# Fitting a minibinder to a Pseudomonas cell wall hydrolase

This site on a Pseudomonas cell wall hydrolase mixes tryptophan and proline rings with polar side chains and exposed backbone. A binder must cover the greasy surfaces without stranding polar groups that would otherwise hydrogen-bond to water.

Target sequence: MSDREVDVLARTLWGEARGEGFAGMVAVGFTIKNRAARPGWWGKDIISVCQHPWQYSCWNVKDPNHQYLSGARPIPSAEYVKAREAALVVIAGRQADPTGGATHYYSTSLKTPPAWSVKAKQTVQIGRHRFFRDVP

Starting binder: MTLEELEKKLIKIYKEGKKKGKSTKEIVDGILEELVNYSLENDMDIESALELVVRIGKKLGEKKYKKAKKAFAYYLKNPKDHISESVVYEIV

The two are predicted to dock like this:
């Protein structure tokens, strides 16, 4: 566990899931950890999974949140502290994985389920995210 | 490697995977790995990469083409919902 690893994860959770509260950020964080444990097209470690150009658009230059993730503007301190606490829970394993081993999720606001979800196992819904493992 | 060579390689991954009885996930992951690696090495954006997938779908069949095109349009409307890989699932 490195300071950079915690920081990158915290910024990703803030950019991706700050609106889902602490539990939602922890859940998204566990999907990132689960991907890092099974290297593939999505990356091989927490940092590469977080910064994968196809997954977390908050790291993309065009995204409105990029100025915060790059450090050009500070993430509001209270929000960063909460996101960093969620990142530490995930990296240090301070709580059991609430997602049931999920590697994928999509927002409940998405009207049509993604093709990858059709034969996958939905494990849980946390906030506005449906979590899935065993994506076929 | 050229874009044309990438396209042929992705089609080969699909066809050989189907012949060998590989799962949908195995074939999709193989295609995604090659496509993502090429995209990073050649500074190709995700939209261009998914357009290539749609073109591959067209070469594989009209049904796959229509499904991939629909999935790509849906991705363009919902880019933050982690649905980009679905375009690949539609051609496999």
């Amino acid at each position: 566990m490195s300071d950079r690893e915690v920081d990158v994860l915290a910024r990703t959770l803030w950019g991706e899931a700050r609106g889902e509260g602490f539990a939602g950020m922890v859940a998204v964080g566990f999907t990132i950890k689960n991907r890092a444990a099974r290297p593939g097209w999505w990356g091989k470690d927490i940092i590469s999974v977080c910064q994968h150009p196809w997954q977390y658009s908050c790291w993309n230059v065009k995204d409105p949140n990029h100025q915060y993730l790059s450090g050009a503007r500070p993430i509001p301190s209270a929000e960063y502290v909460k996101a960093r606490e969620a990142a530490l829970v995930v990296i240090a394993g301070r709580q059991a994985d609430p997602t049931g081993g999920a590697t994928h999720y999509y927002s409940t606001s998405l009207k049509t389920p993604p093709a990858w979800s059709v034969k996958a196992k939905q494990t849980v819904q946390i906030g506005r995210h449906r979590f899935f493992r065993d994506v076929p | 490697m050229t874009l044309e060579e990438l396209e042929k390689k992705l089609i080969k991954i699909y066809k050989e995977g189907k012949k060998k009885g590989k799962s949908t996930k195995e074939i999709v992951d193989g295609i995604l790995e090659e496509l993502v690696n090429y995209s990073l090495e050649n500074d190709m954006d995700i939209e261009s990469a998914l357009e290539l997938v749609v073109r591959i779908g067209k070469k594989l069949g009209e049904k796959k083409y229509k499904k991939a095109k629909k999935a790509f349009a849906y991705y363009l409307k919902n880019p933050k919902d982690h649905i980009s890989e679905s375009v690949v699932y539609e051609i496999v």

Initially, the binder's helices 2 and 3 surround target W54, with helix 2 also reaching target W41. Helix 4 meets the target loop around L110, while the following binder loop and helix 5 lie against target Q55, H104, Y105 and W116. Below, residues belong to the binder unless marked as the target's.

All structures and outcomes here come from computation, not from an assay. Each variant is built on, and compared with, the best design so far, called the incumbent.

## 1. I46V

I46V is predicted to leave binding about unchanged, so the incumbent stays. In helix 3, the smaller valine keeps isoleucine's contact with target W54 and also meets target P53. Although H82 loses two hydrogen bonds, a shorter hydrophobic side chain seems adequate here.

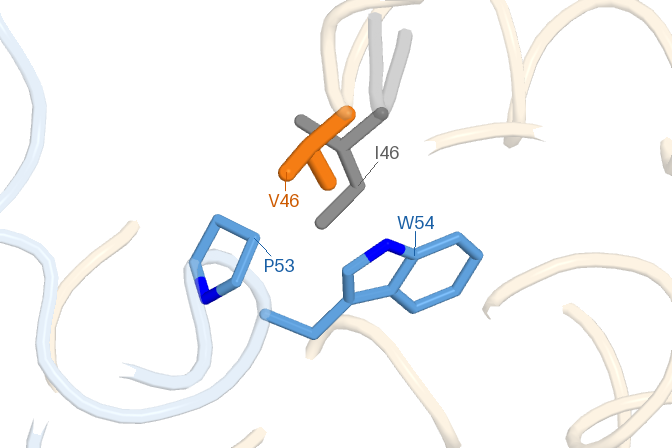
I46V near target P53 and W54, with the old side chain gray, the new one orange and target residues blue. Dashes in these pictures mark polar contacts in a single prediction; some don't hold up in repeat predictions, and the text doesn't count them.

## 2. H82Q/S84P

After H82Q/S84P, the binder shows a large loss in predicted affinity. Loop residue H82 hydrogen-bonds to target E16, Q55 and Y105 in the incumbent, while S84 grazes target W54. The variant cannot be placed reliably. Proline, lacking a backbone NH, may disturb helix 5, but the two effects cannot be separated.

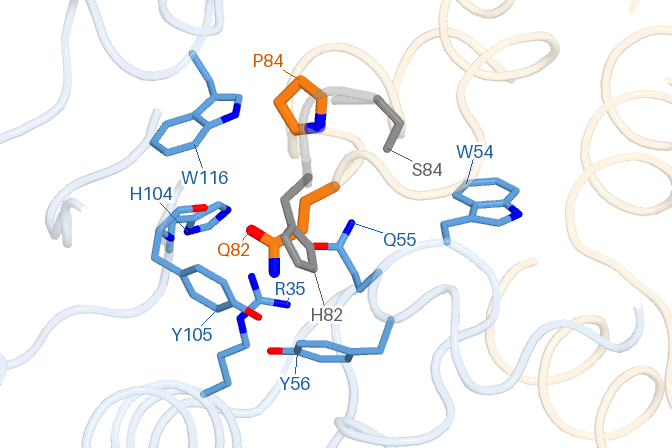
H82Q/S84P among target W54, Q55, Y105 and W116.

## 3. K25M/I46D

We can expect K25M/I46D to make binding much weaker. K25 in helix 2 normally rests on target P136, and I46 on target W54. One substitution removes a charge and the other puts one at a hydrophobic contact. With no dependable model of the complex, either could be responsible.

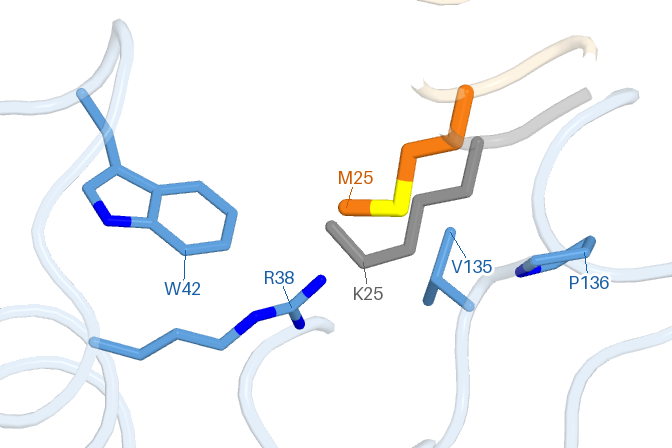
K25M near target R38, W42, V135 and P136.

## 4. L40K

L40K roughly matches the incumbent in the prediction and is not kept. Leucine in helix 2 touches target P53, whereas lysine finds no lasting partner. That leucine contact therefore appears dispensable.

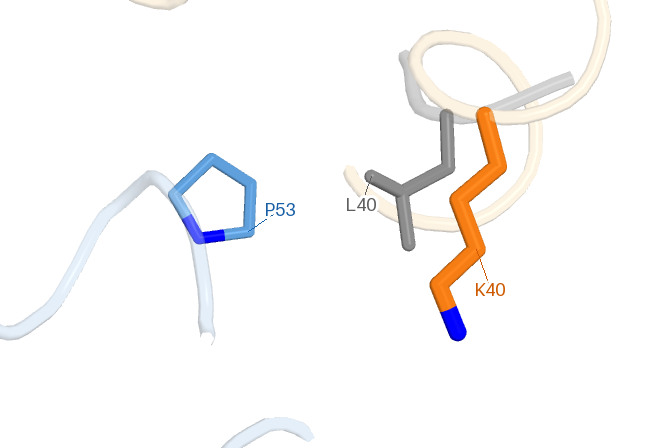
L40K beside target P53.

## 5. D29N

Swap in D29N and modelled binding stays about level, leaving the incumbent in place. Aspartate in helix 2 lies against target W41, while the similarly sized, neutral asparagine only brushes it. The negative charge seems unnecessary in this background.

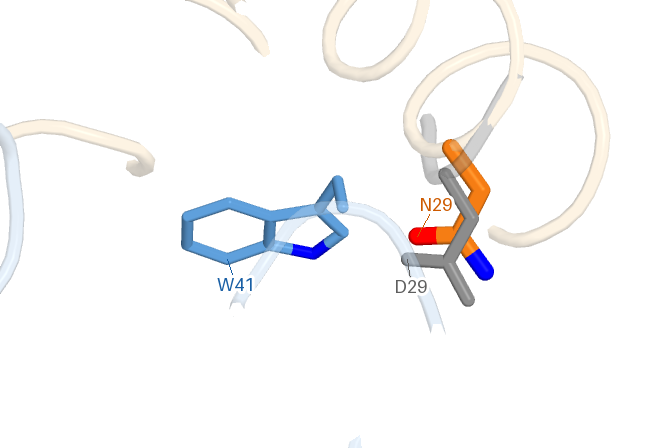
D29N beside target W41.

## 6. L32K/L35P

L32K/L35P is predicted to give a far poorer binder. Both helix 2 leucines cover target W54 in the incumbent, and L32 also meets target W41. No reliable arrangement emerges for the variant. Burying a lysine and interrupting a helix with proline are both plausible costs.

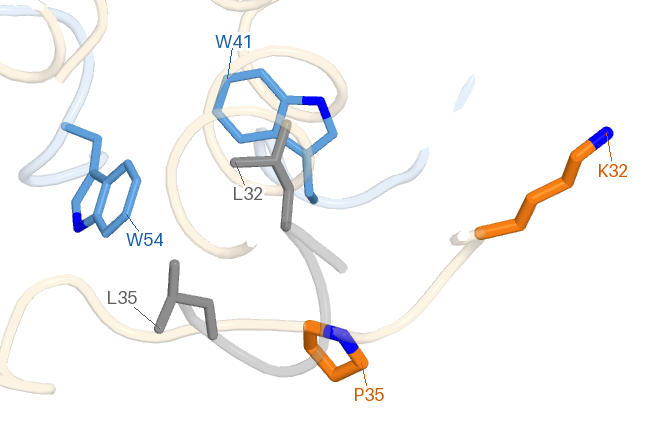
L32K/L35P laid onto the earlier design's pose, with target W41 and W54.

## 7. L32Q/V36W

With L32Q/V36W, computed affinity falls sharply. L32 again gives way to a polar residue, and V36, which sits against target H52 and W54, becomes much bulkier. Lost hydrophobic contact or crowding could be responsible, but the variant's placement is too uncertain to tell.

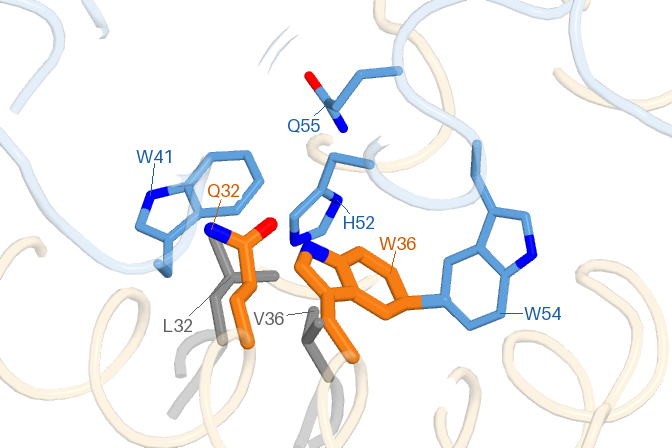
L32Q/V36W near target W41, H52, W54 and Q55.

## 8. I46D

I46D alone is expected to weaken binding. Aspartate still touches target W54, but a carboxylate probably suits that ring less well than isoleucine or valine does. H82 loses a hydrogen bond, and gains elsewhere, including a salt bridge from D45 to target K62, do not compensate. The larger loss in variant 3 suggests that K25M adds harm of its own.

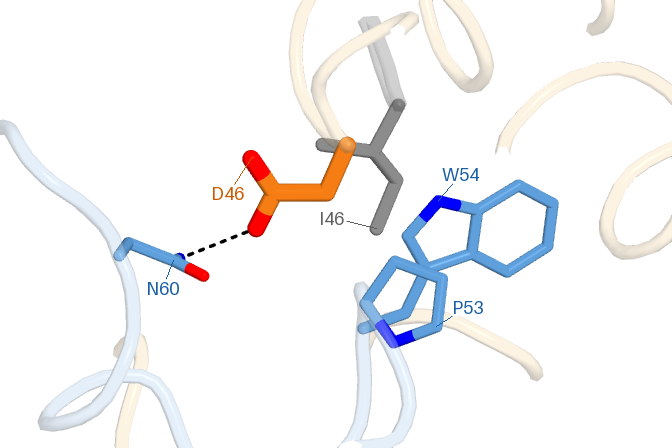
I46D near target P53, W54 and N60.

## 9. K80Y/E85D

K80Y/E85D underperforms the incumbent in the prediction. Loop position 80 trades a salt bridge with target D63 for contact with target S57. In helix 5, the shorter D85 retains target W41 and H104 as partners, but hydrogen-bonds to target W116 instead of packing against it. S86 also loses its bond to the backbone of target A115. Either substitution could account for the decline.

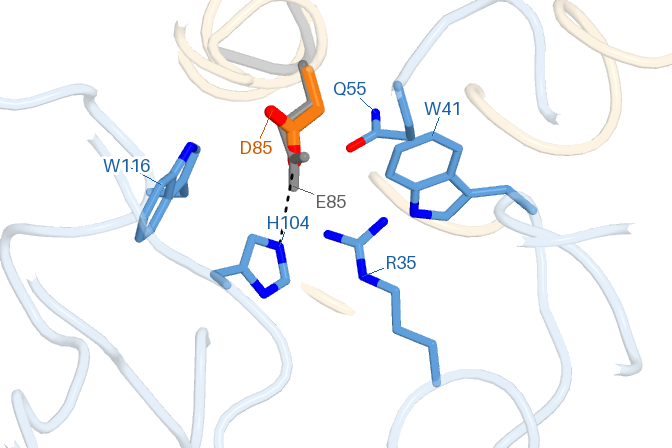
E85D among target W41, H104 and W116.

## 10. H82N

Swap in H82N and predicted binding strengthens, making this the new incumbent. Asparagine gives up histidine's hydrogen bond to target E16, keeps bonds to target Q55 and W116, and bonds to the backbone of target Y105 instead of its side chain. A compact amide may fit this polar recess better than a ring, even with fewer contacts.

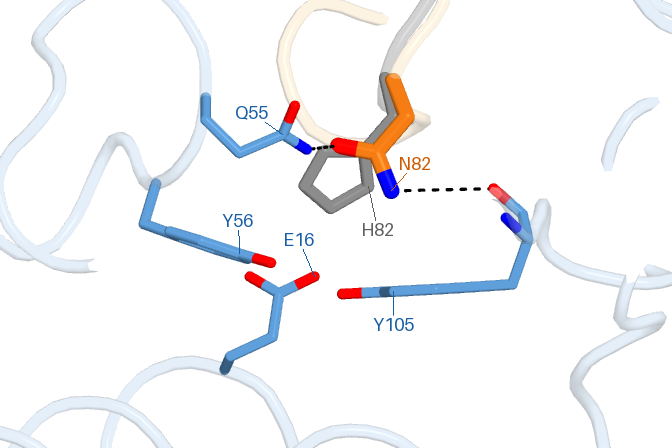
H82N among target E16, Q55, Y56 and Y105.

## 11. A49K

Against the new incumbent, A49K is predicted to bind far more poorly. The alanine methyl in helix 3 sits against target W54, and the lysine variant has no trustworthy bound structure. There may be little room here for a long, charged side chain.

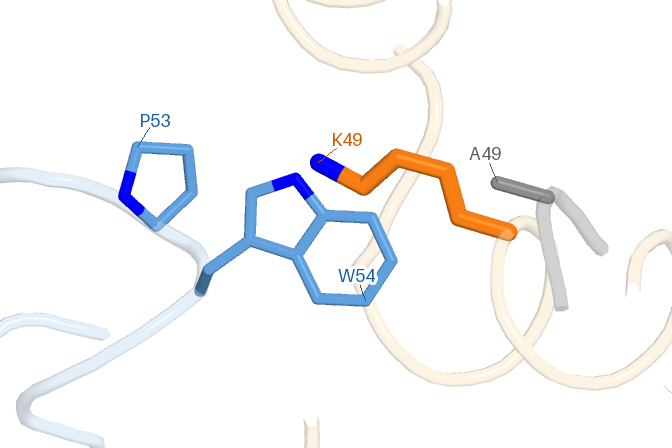
A49K near target P53 and W54.

## 12. S39Q

After S39Q, the binder gains predicted affinity, and the substitution is carried forward. Serine in helix 2 scarcely reaches target W54, whereas glutamine lies against it and forms a hydrogen bond, probably thanks to its extra length. S84 and V88 also settle against that ring as A49 withdraws, and D29 gains a hydrogen bond to target W41.

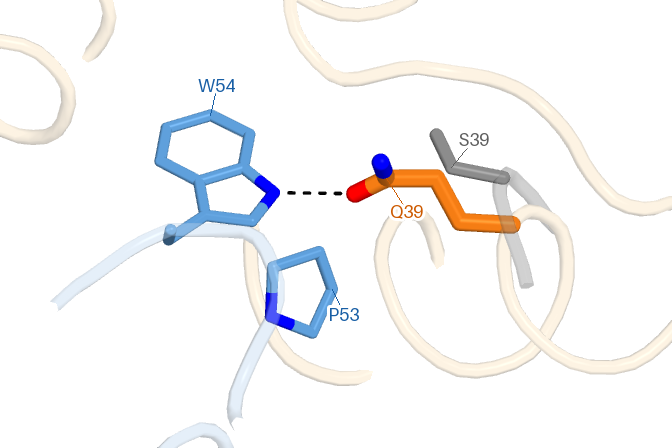
S39Q near target P53 and W54.

## 13. N82L/S84L

There is reason to expect weaker binding from N82L/S84L. The leucines touch target Q55 and W54 respectively, but the hydrogen bonds of N82 disappear, as does the one from S84 to the backbone of target W54. That tryptophan also loses its bond to Q39 and exchanges L32 and V36 for M44 and A49 as neighbours. Hydrophobic bulk seems a poor replacement for this polar network.

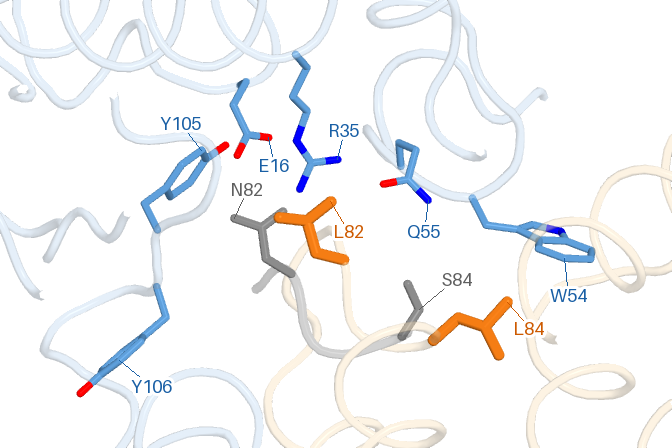
N82L/S84L among target E16, W54, Q55 and Y105.

## 14. K25I

K25I falls far behind the incumbent in computed binding. Isoleucine touches target P136 just as lysine does. Elsewhere, D29 loses its hydrogen bond to target W41 and V36 gains contact with target P53. These small shifts do not explain so large a loss.

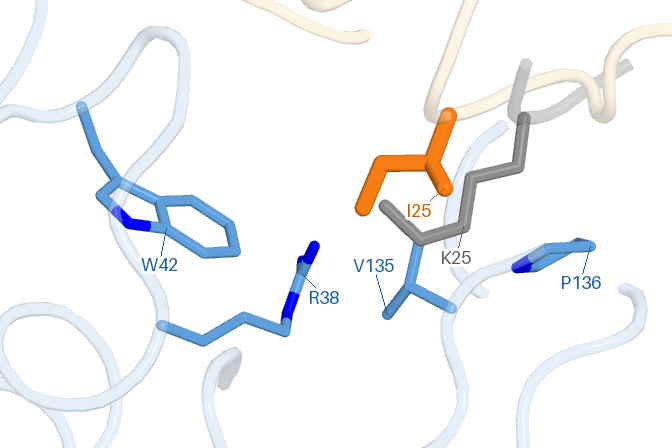
K25I near target R38, W42, V135 and P136.

## 15. Y74E/I83L

Swap in Y74E/I83L and the binder ends up stronger in the prediction, so both are kept. Y74 in helix 4 lies on target L110 and T112 and hydrogen-bonds to that loop's backbone, while glutamate makes no persistent contact. In helix 5, L83 keeps isoleucine's contact with target P114 but not with target L110. The contacts do not explain the gain, and neither substitution can be credited alone.

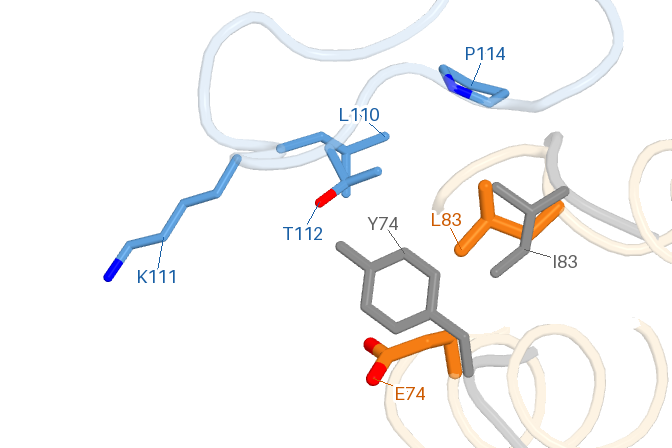
Y74E/I83L along target L110, K111, T112 and P114.

## 16. K25L

K25L is predicted to leave a much poorer binder. Leucine retains the contact with target P136 and even adds a backbone hydrogen bond to it, while I46 and N82 lose some packing. Given the methionine and isoleucine results, lysine's charge or flexibility may matter in a way that local contacts do not reveal.

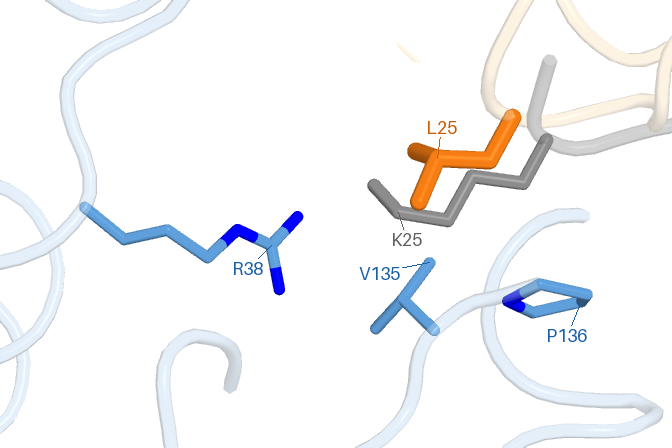
K25L near target R38, V135 and P136.

## 17. A49D

After A49D, modelled affinity drops steeply. Alanine now only skims target W54, whereas aspartate presses against it and forms a hydrogen bond. Among other shifts, E47 loses a salt bridge with target K62. As with lysine, added size and charge beside the ring probably cost more than new contacts repay.

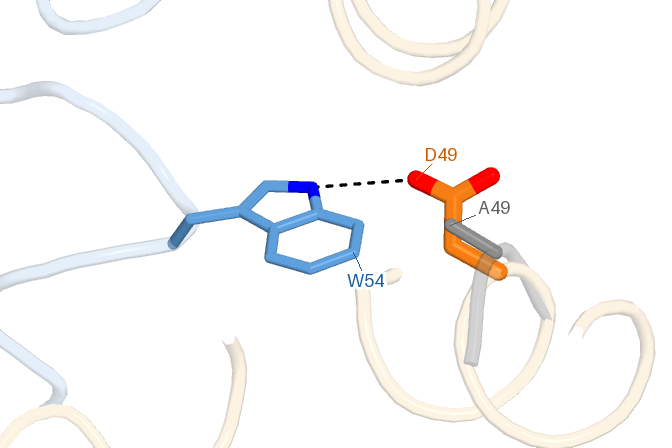
A49D beside target W54.

## 18. D29M/L83T

D29M/L83T is expected to make binding weaker. Methionine abandons aspartate's packing and hydrogen bond with target W41, while threonine at 83 touches target L110 instead of target P114. K25 also comes close to the like charge of target R38. Any of these changes could contribute.

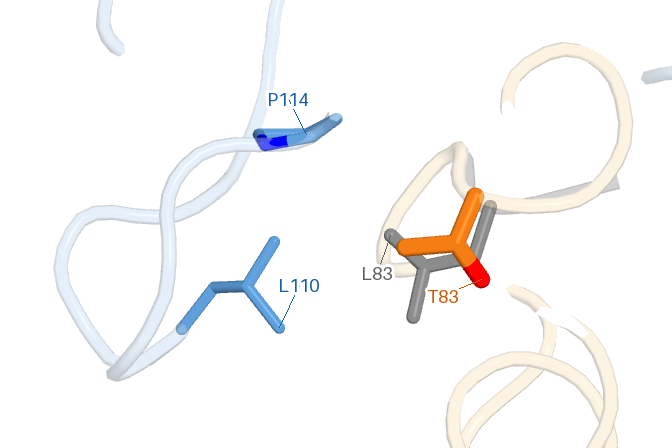
L83T near target L110 and P114.

## What this target wants from a binder

The best design is variant 15, carrying S39Q/Y74E/H82N/I83L. It is predicted to bind far better than the starting design, and its interface is modelled with confidence.

Final binder: MTLEELEKKLIKIYKEGKKKGKSTKEIVDGILEELVNYQLENDMDIESALELVVRIGKKLGEKKYKKAKKAFAEYLKNPKDNLSESVVYEIV

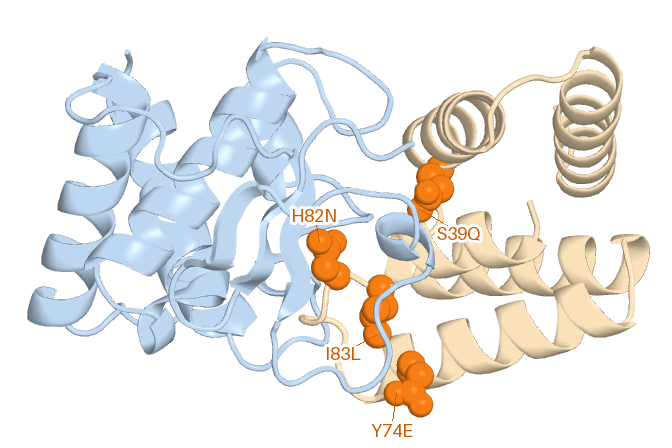
The final complex, with the target pale blue, the binder pale orange and side chains that differ from the start as orange spheres.

The predictions favor a hydrophobic cradle for target W54, built from L32, L35, V36, L50 and isoleucine or valine at 46, with Q39 adding a hydrogen bond and position 49 kept small and uncharged. At the polar patch, they favor the compact amide of N82 against target Q55 and Y105, alongside hydrogen bonds from S84 to the target backbone and from E85 to target H104. They also favor retaining lysine at 25 and taking E74 and L83 as a pair, while L40K and D29N are tolerated in the starting design.

The predictions argue against charge at 46 or 49 and hydrophobic replacements for K25. On the less certain evidence of paired substitutions, they also discourage polar residues at 32, prolines in the interface helices, and leucines in place of the hydrogen-bonding residues at 82 and 84.